Student: Which surface does this minibinder cover? The target is a thioredoxin-like protein from Solirubrobacter pauli.

Target: MRGDGRLVIVYGDYECPFCAVLDQRLAELDVRVCFRHFPVRSSHPRAWPAACAAEAAAEQGAFWPMHDALFADQGRLEDPHLWSRAESLGLDVEAFDAARRSAAVLARVKASFRAGVSCGVVTTPSAFLDGVLHPGRDVLAALGT

Starting binder: NEEEEELSEDDIEFELLWLKEIVRQNKGKSKSVLKAIVLEKMGSGNKKRVLRKILKYIEEQAQ

Tutor: It covers a hydrophobic patch formed by the target's F38, V40, F113, V117 and V122, bordered by the positive R41, K110 and R114. The binder's first helix lays F14, L17 and W18 across the patch, while its D10, D11 and E13 form salt bridges along the border. Every structure and binding effect we discuss is predicted by computer, not measured.

Student: Each trial changes the best design so far, the reference. What does the binder mutation L7W do?

Tutor: It is expected to help, and becomes the reference. L7, in a loop, has no lasting target contact, whereas tryptophan rests against the target's R41 and S42. Its broad ring probably extends the interface.

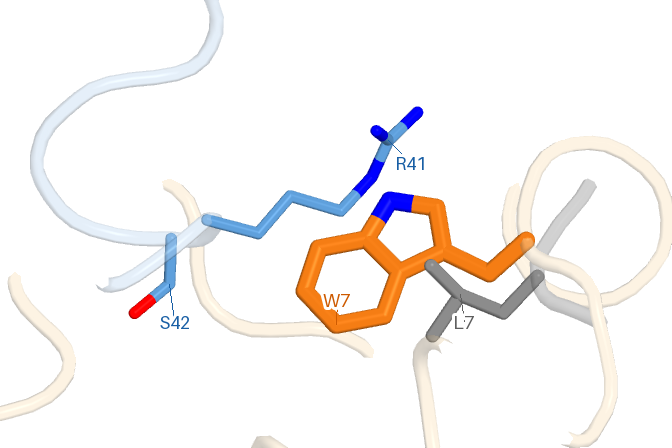
L7W beside the target's R41 and S42, with the old side chain gray, the new one orange and target residues blue. Each close-up shows one of several predicted models, with close polar atoms joined by dashes; the discussion ignores those that don't recur across predictions.

Student: What about E6G, D10L and F14Y together?

Tutor: They rank far lower. G6 gains a backbone hydrogen bond to the target's R41, and Y14 keeps the ring's contacts while adding a hydrogen bond to R114. L10 still touches K110 but cannot form a salt bridge. That loss may matter, though no mutation is isolated here.

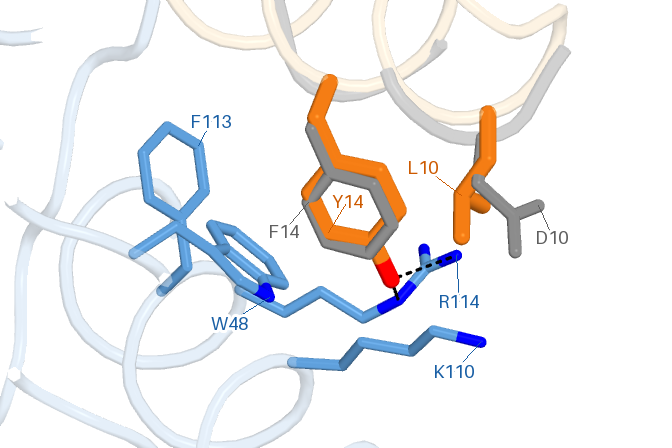
F14Y and D10L with the target's W48, K110, F113 and R114.

Student: And L17F, W18Y and Q25W?

Tutor: The combination is predicted to be strongly deleterious. The original residues cover the hydrophobic patch and hydrogen-bond to the target's backbone at V122 and G120. The variant has no reliable placement, so crowding by the new rings is only a guess.

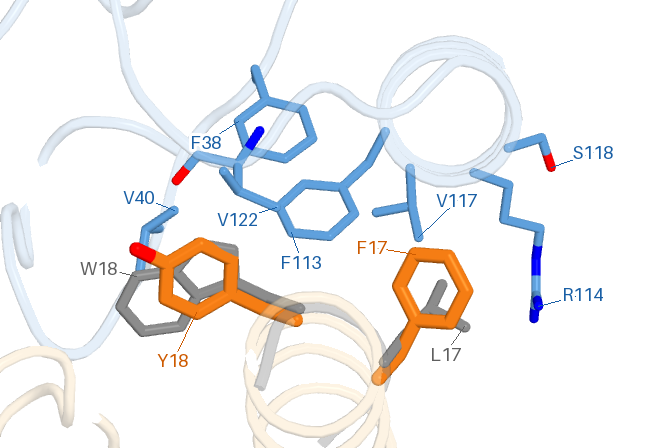
W18Y and L17F, laid onto the earlier pose, near the target's F38, V40, F113, V117 and V122.

Student: How does A62L fare, in the binder's third helix?

Tutor: It is predicted to be neutral, and is not kept. Neither side chain holds a contact with the target.

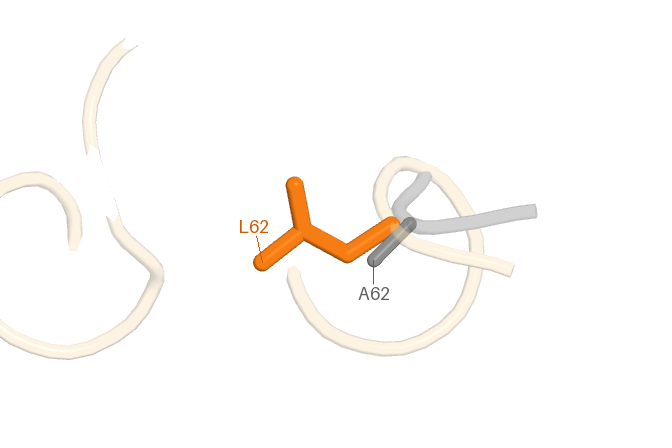
A62L, with no target residue close enough to draw.

Student: Suppose we make L17E.

Tutor: That is expected to hurt badly. Leucine packs against the target's F113, R114 and V117, while glutamate offers only a salt bridge to R114. An exposed charge pair apparently cannot replace that hydrophobic cover.

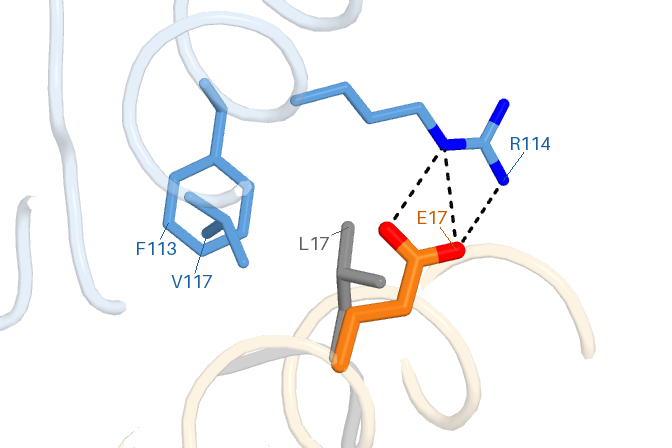
L17E with the target's F113, R114 and V117.

Student: What happens with F14L?

Tutor: It ranks about level, so the reference stands. Leucine touches the same target residues as phenylalanine, W48, K110, F113 and R114, and the binder's D10 gains a salt bridge to R114. An aromatic ring seems dispensable in this setting.

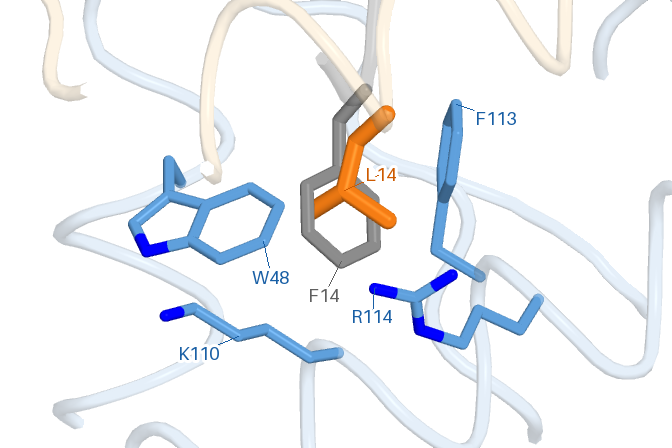
F14L with the target's W48, K110, F113 and R114.

Student: And L17E paired with W18R?

Tutor: The pair ranks lower. E17 again trades packing for a salt bridge. R18 preserves tryptophan's contacts with the target's F38, V40, F113 and V122, including the backbone hydrogen bond, and the binder's E21 gains contact with G120. The drop is smaller than for L17E alone, suggesting that arginine compensates partly.

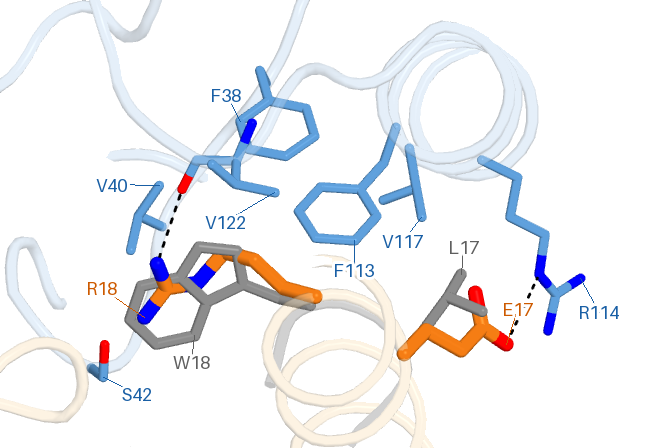
W18R and L17E with the target's F38, V40, S42, F113, R114, V117 and V122.

Student: What about D11E with K41E, both on the binder?

Tutor: They are expected to hurt greatly. In the reference, D11 packs and pairs with the target's R41, while the binder's K41, in its second helix, has no stable contact. The variant's pose is too uncertain to explain the result.

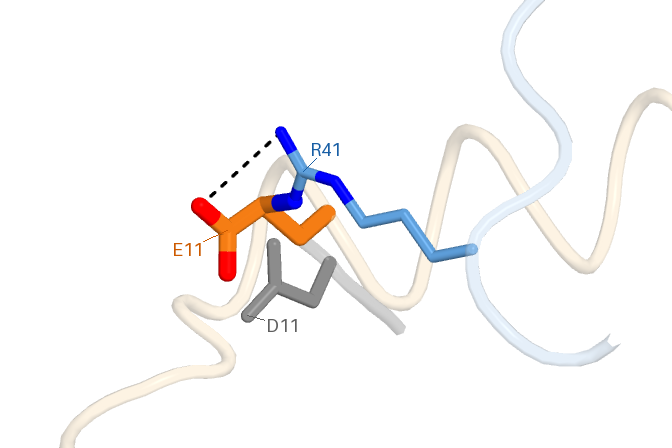
D11E beside the target's R41.

Student: How do E6D and W18R do?

Tutor: Together they are predicted to be beneficial, and become the reference. Position 6 only grazes the target's R41 either way. R18 loses F113 but still packs on F38, V40 and V122, keeps the backbone hydrogen bond and adds one to S42. Elsewhere, the binder's E21 gains G120, while its L17 loses V117 and its Q25 loses V122. Arginine's long stem and polar tip plausibly suit this site, though E6D may contribute.

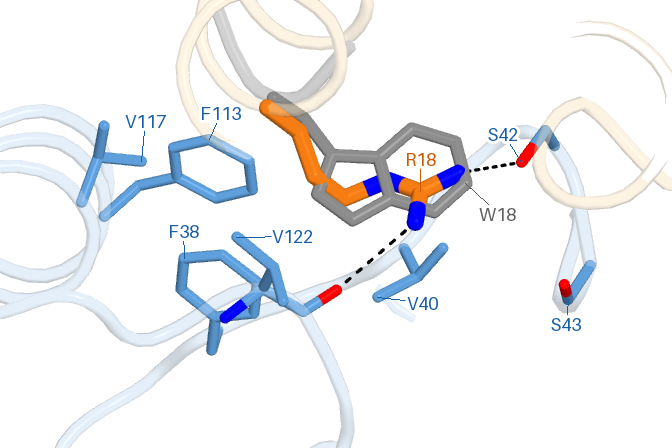
W18R with the target's F38, V40, S42, S43, F113, V117 and V122.

Student: What of I12V, I22V and A62L?

Tutor: This set ranks higher and is carried forward as the reference. V22 touches the target's V122 as isoleucine does, and positions 12 and 62 stay off the interface. The binder's E2 gains a salt bridge to R41, and its L17 gains packing on F113 and V117. The helix may settle differently, but no single mutation can take the credit.

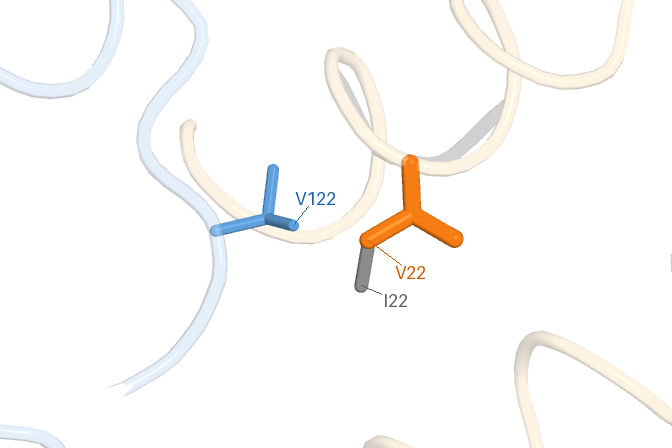
I22V beside the target's V122.

Student: And D11N with R24K?

Tutor: They are predicted to be deleterious. N11 still lies against the target's R41 but loses the salt bridge. The binder's E2 loses its bridge too, and its E21 leaves G120. Position 24 makes no steady contact either way, so the missing charge is the likelier cause.

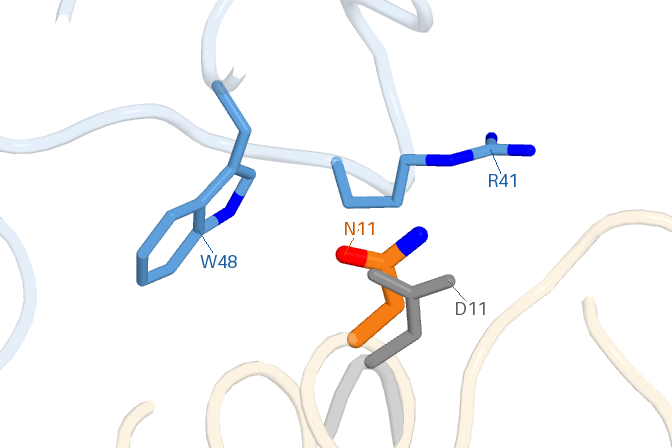
D11N with the target's R41 and W48.

Student: What if F14L, L17E and M42Q come together?

Tutor: The variant ranks lower. L14 keeps phenylalanine's partners, but E17 gives up the target's F113 and V117, packing and pairing only with R114. The binder's position 42 barely reaches the target either way. Its G45 gains a backbone hydrogen bond with the target's S42, and its E2 bridge disappears. The lost packing at 17 probably contributes.

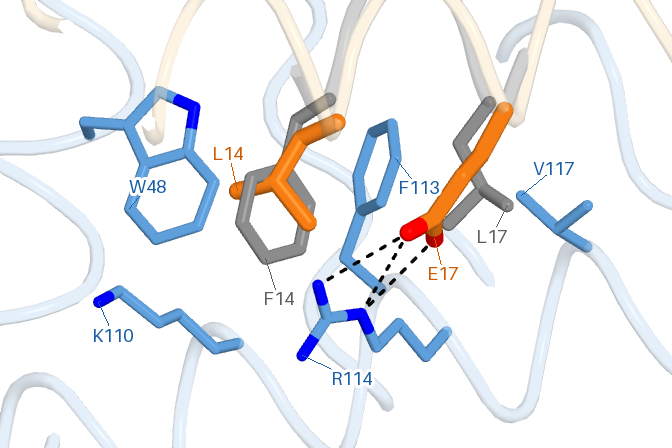
F14L and L17E with the target's W48, K110, F113, R114 and V117.

Student: How about W7D and K41L?

Tutor: Expect them to hurt considerably. D7 abandons the target's R41 and S42, and the binder's E2 bridge and R18 hydrogen bond to S42 go too. Its position 41 only brushes the target before and after. Losing the ring is the likelier cause, consistent with L7W.

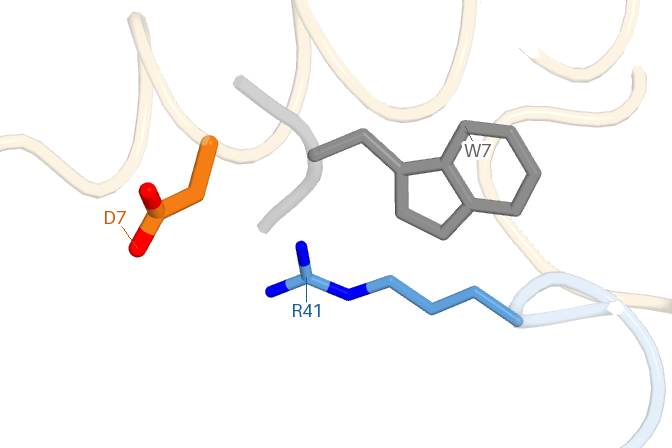
W7D near the target's R41, with the old binder laid onto the new pose.

Student: And just F14L with M42Q?

Tutor: That pair is predicted to be deleterious. L14 loses the target's K110, and Q42, like methionine, only skims S42. The binder's L17 loses F113, its R18 loses V40, and the E2 bridge breaks. F14L alone is neutral in the earlier reference, so either M42Q or the changed surroundings may be responsible.

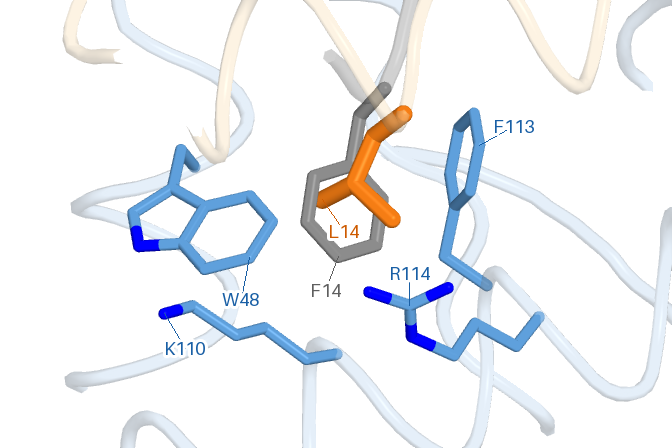
F14L with the target's W48, K110, F113 and R114.

Student: What about L17E with M42Q?

Tutor: This ranks much lower. E17 exchanges its hydrophobic contacts for a salt bridge to the target's R114, Q42 stays peripheral, and the E2 bridge is lost. The result resembles L17E alone, though the contacts don't clearly explain why adding F14L softens it.

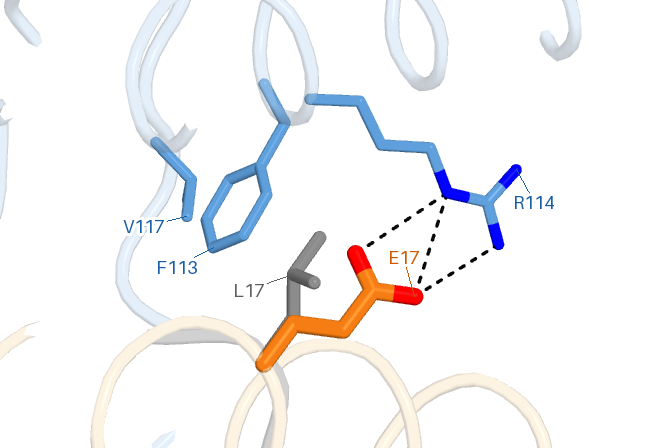
L17E with the target's F113, R114 and V117.

Student: How does L17T compare?

Tutor: It is predicted to be highly deleterious. Threonine touches the target's V117 but loses F113 and R114, and the E2 bridge goes. Since threonine is uncharged, the problem it shares with glutamate is probably poor hydrophobic coverage.

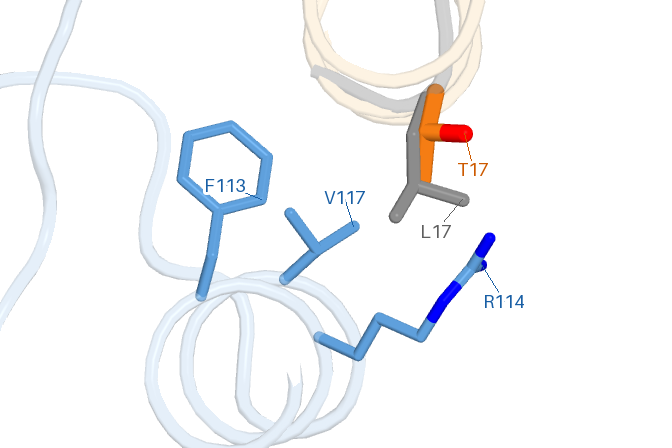
L17T with the target's F113, R114 and V117.

Student: And F14I?

Tutor: It is expected to hurt. Isoleucine keeps the target's W48, F113 and R114 but loses K110. The binder's E2 and E13 lose their salt bridges, and its L17 loses F113. Branching close to the backbone may fit this site less well.

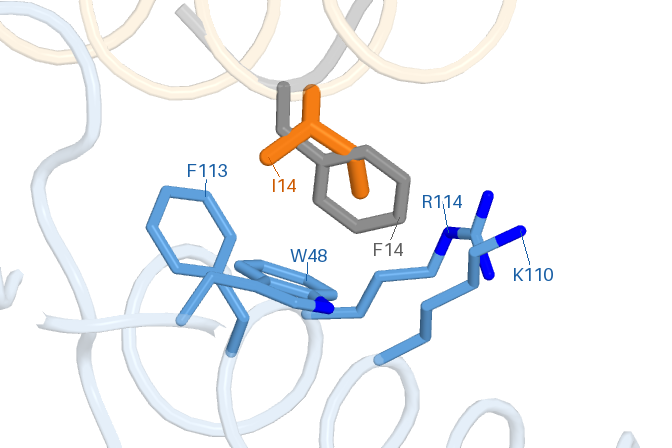
F14I with the target's W48, K110, F113 and R114.

Student: Which design is best overall?

Tutor: The one carrying E6D, L7W, I12V, W18R, I22V and A62L. It ranks far higher than the start, with a confidently predicted interface.

Final binder: NEEEEDWSEDDVEFELLRLKEVVRQNKGKSKSVLKAIVLEKMGSGNKKRVLRKILKYIEEQLQ

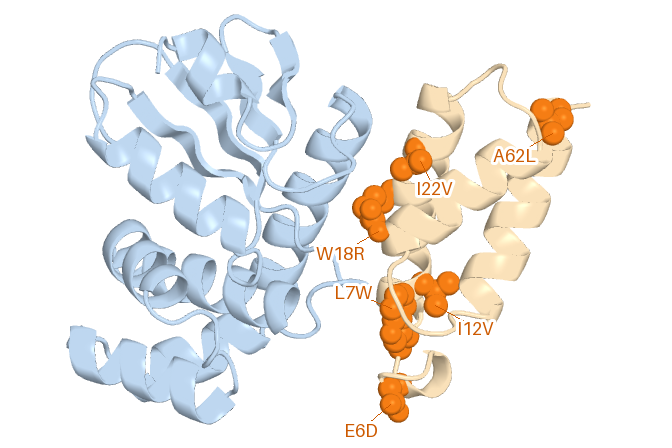
The final complex, with the target pale blue, the binder pale orange and side chains that differ from the start as orange spheres.

Student: So what does this target want from a binder?

Tutor: The predictions favor hydrophobic coverage ringed by charge pairs. At the centre, they favor leucine at binder position 17 over the target's F113 and V117, and phenylalanine at 14 against W48, K110, F113 and R114. Position 18 suits a long side chain that packs on F38, V40 and V122 and hydrogen-bonds to the V122 backbone, with arginine also able to reach S42.

At the edges, they favor tryptophan at 7 against the target's R41 and S42, and acidic residues at 2, 10, 11 and 13 facing R41, K110 and R114. The binder's E21, V22 and Q25 cover the region around G120 and V122.

They argue against glutamate or threonine at 17, isoleucine at 14 and, less certainly, losing the ring at 7 or the charges at 10 and 11. Here a new salt bridge is not expected to repay lost central packing.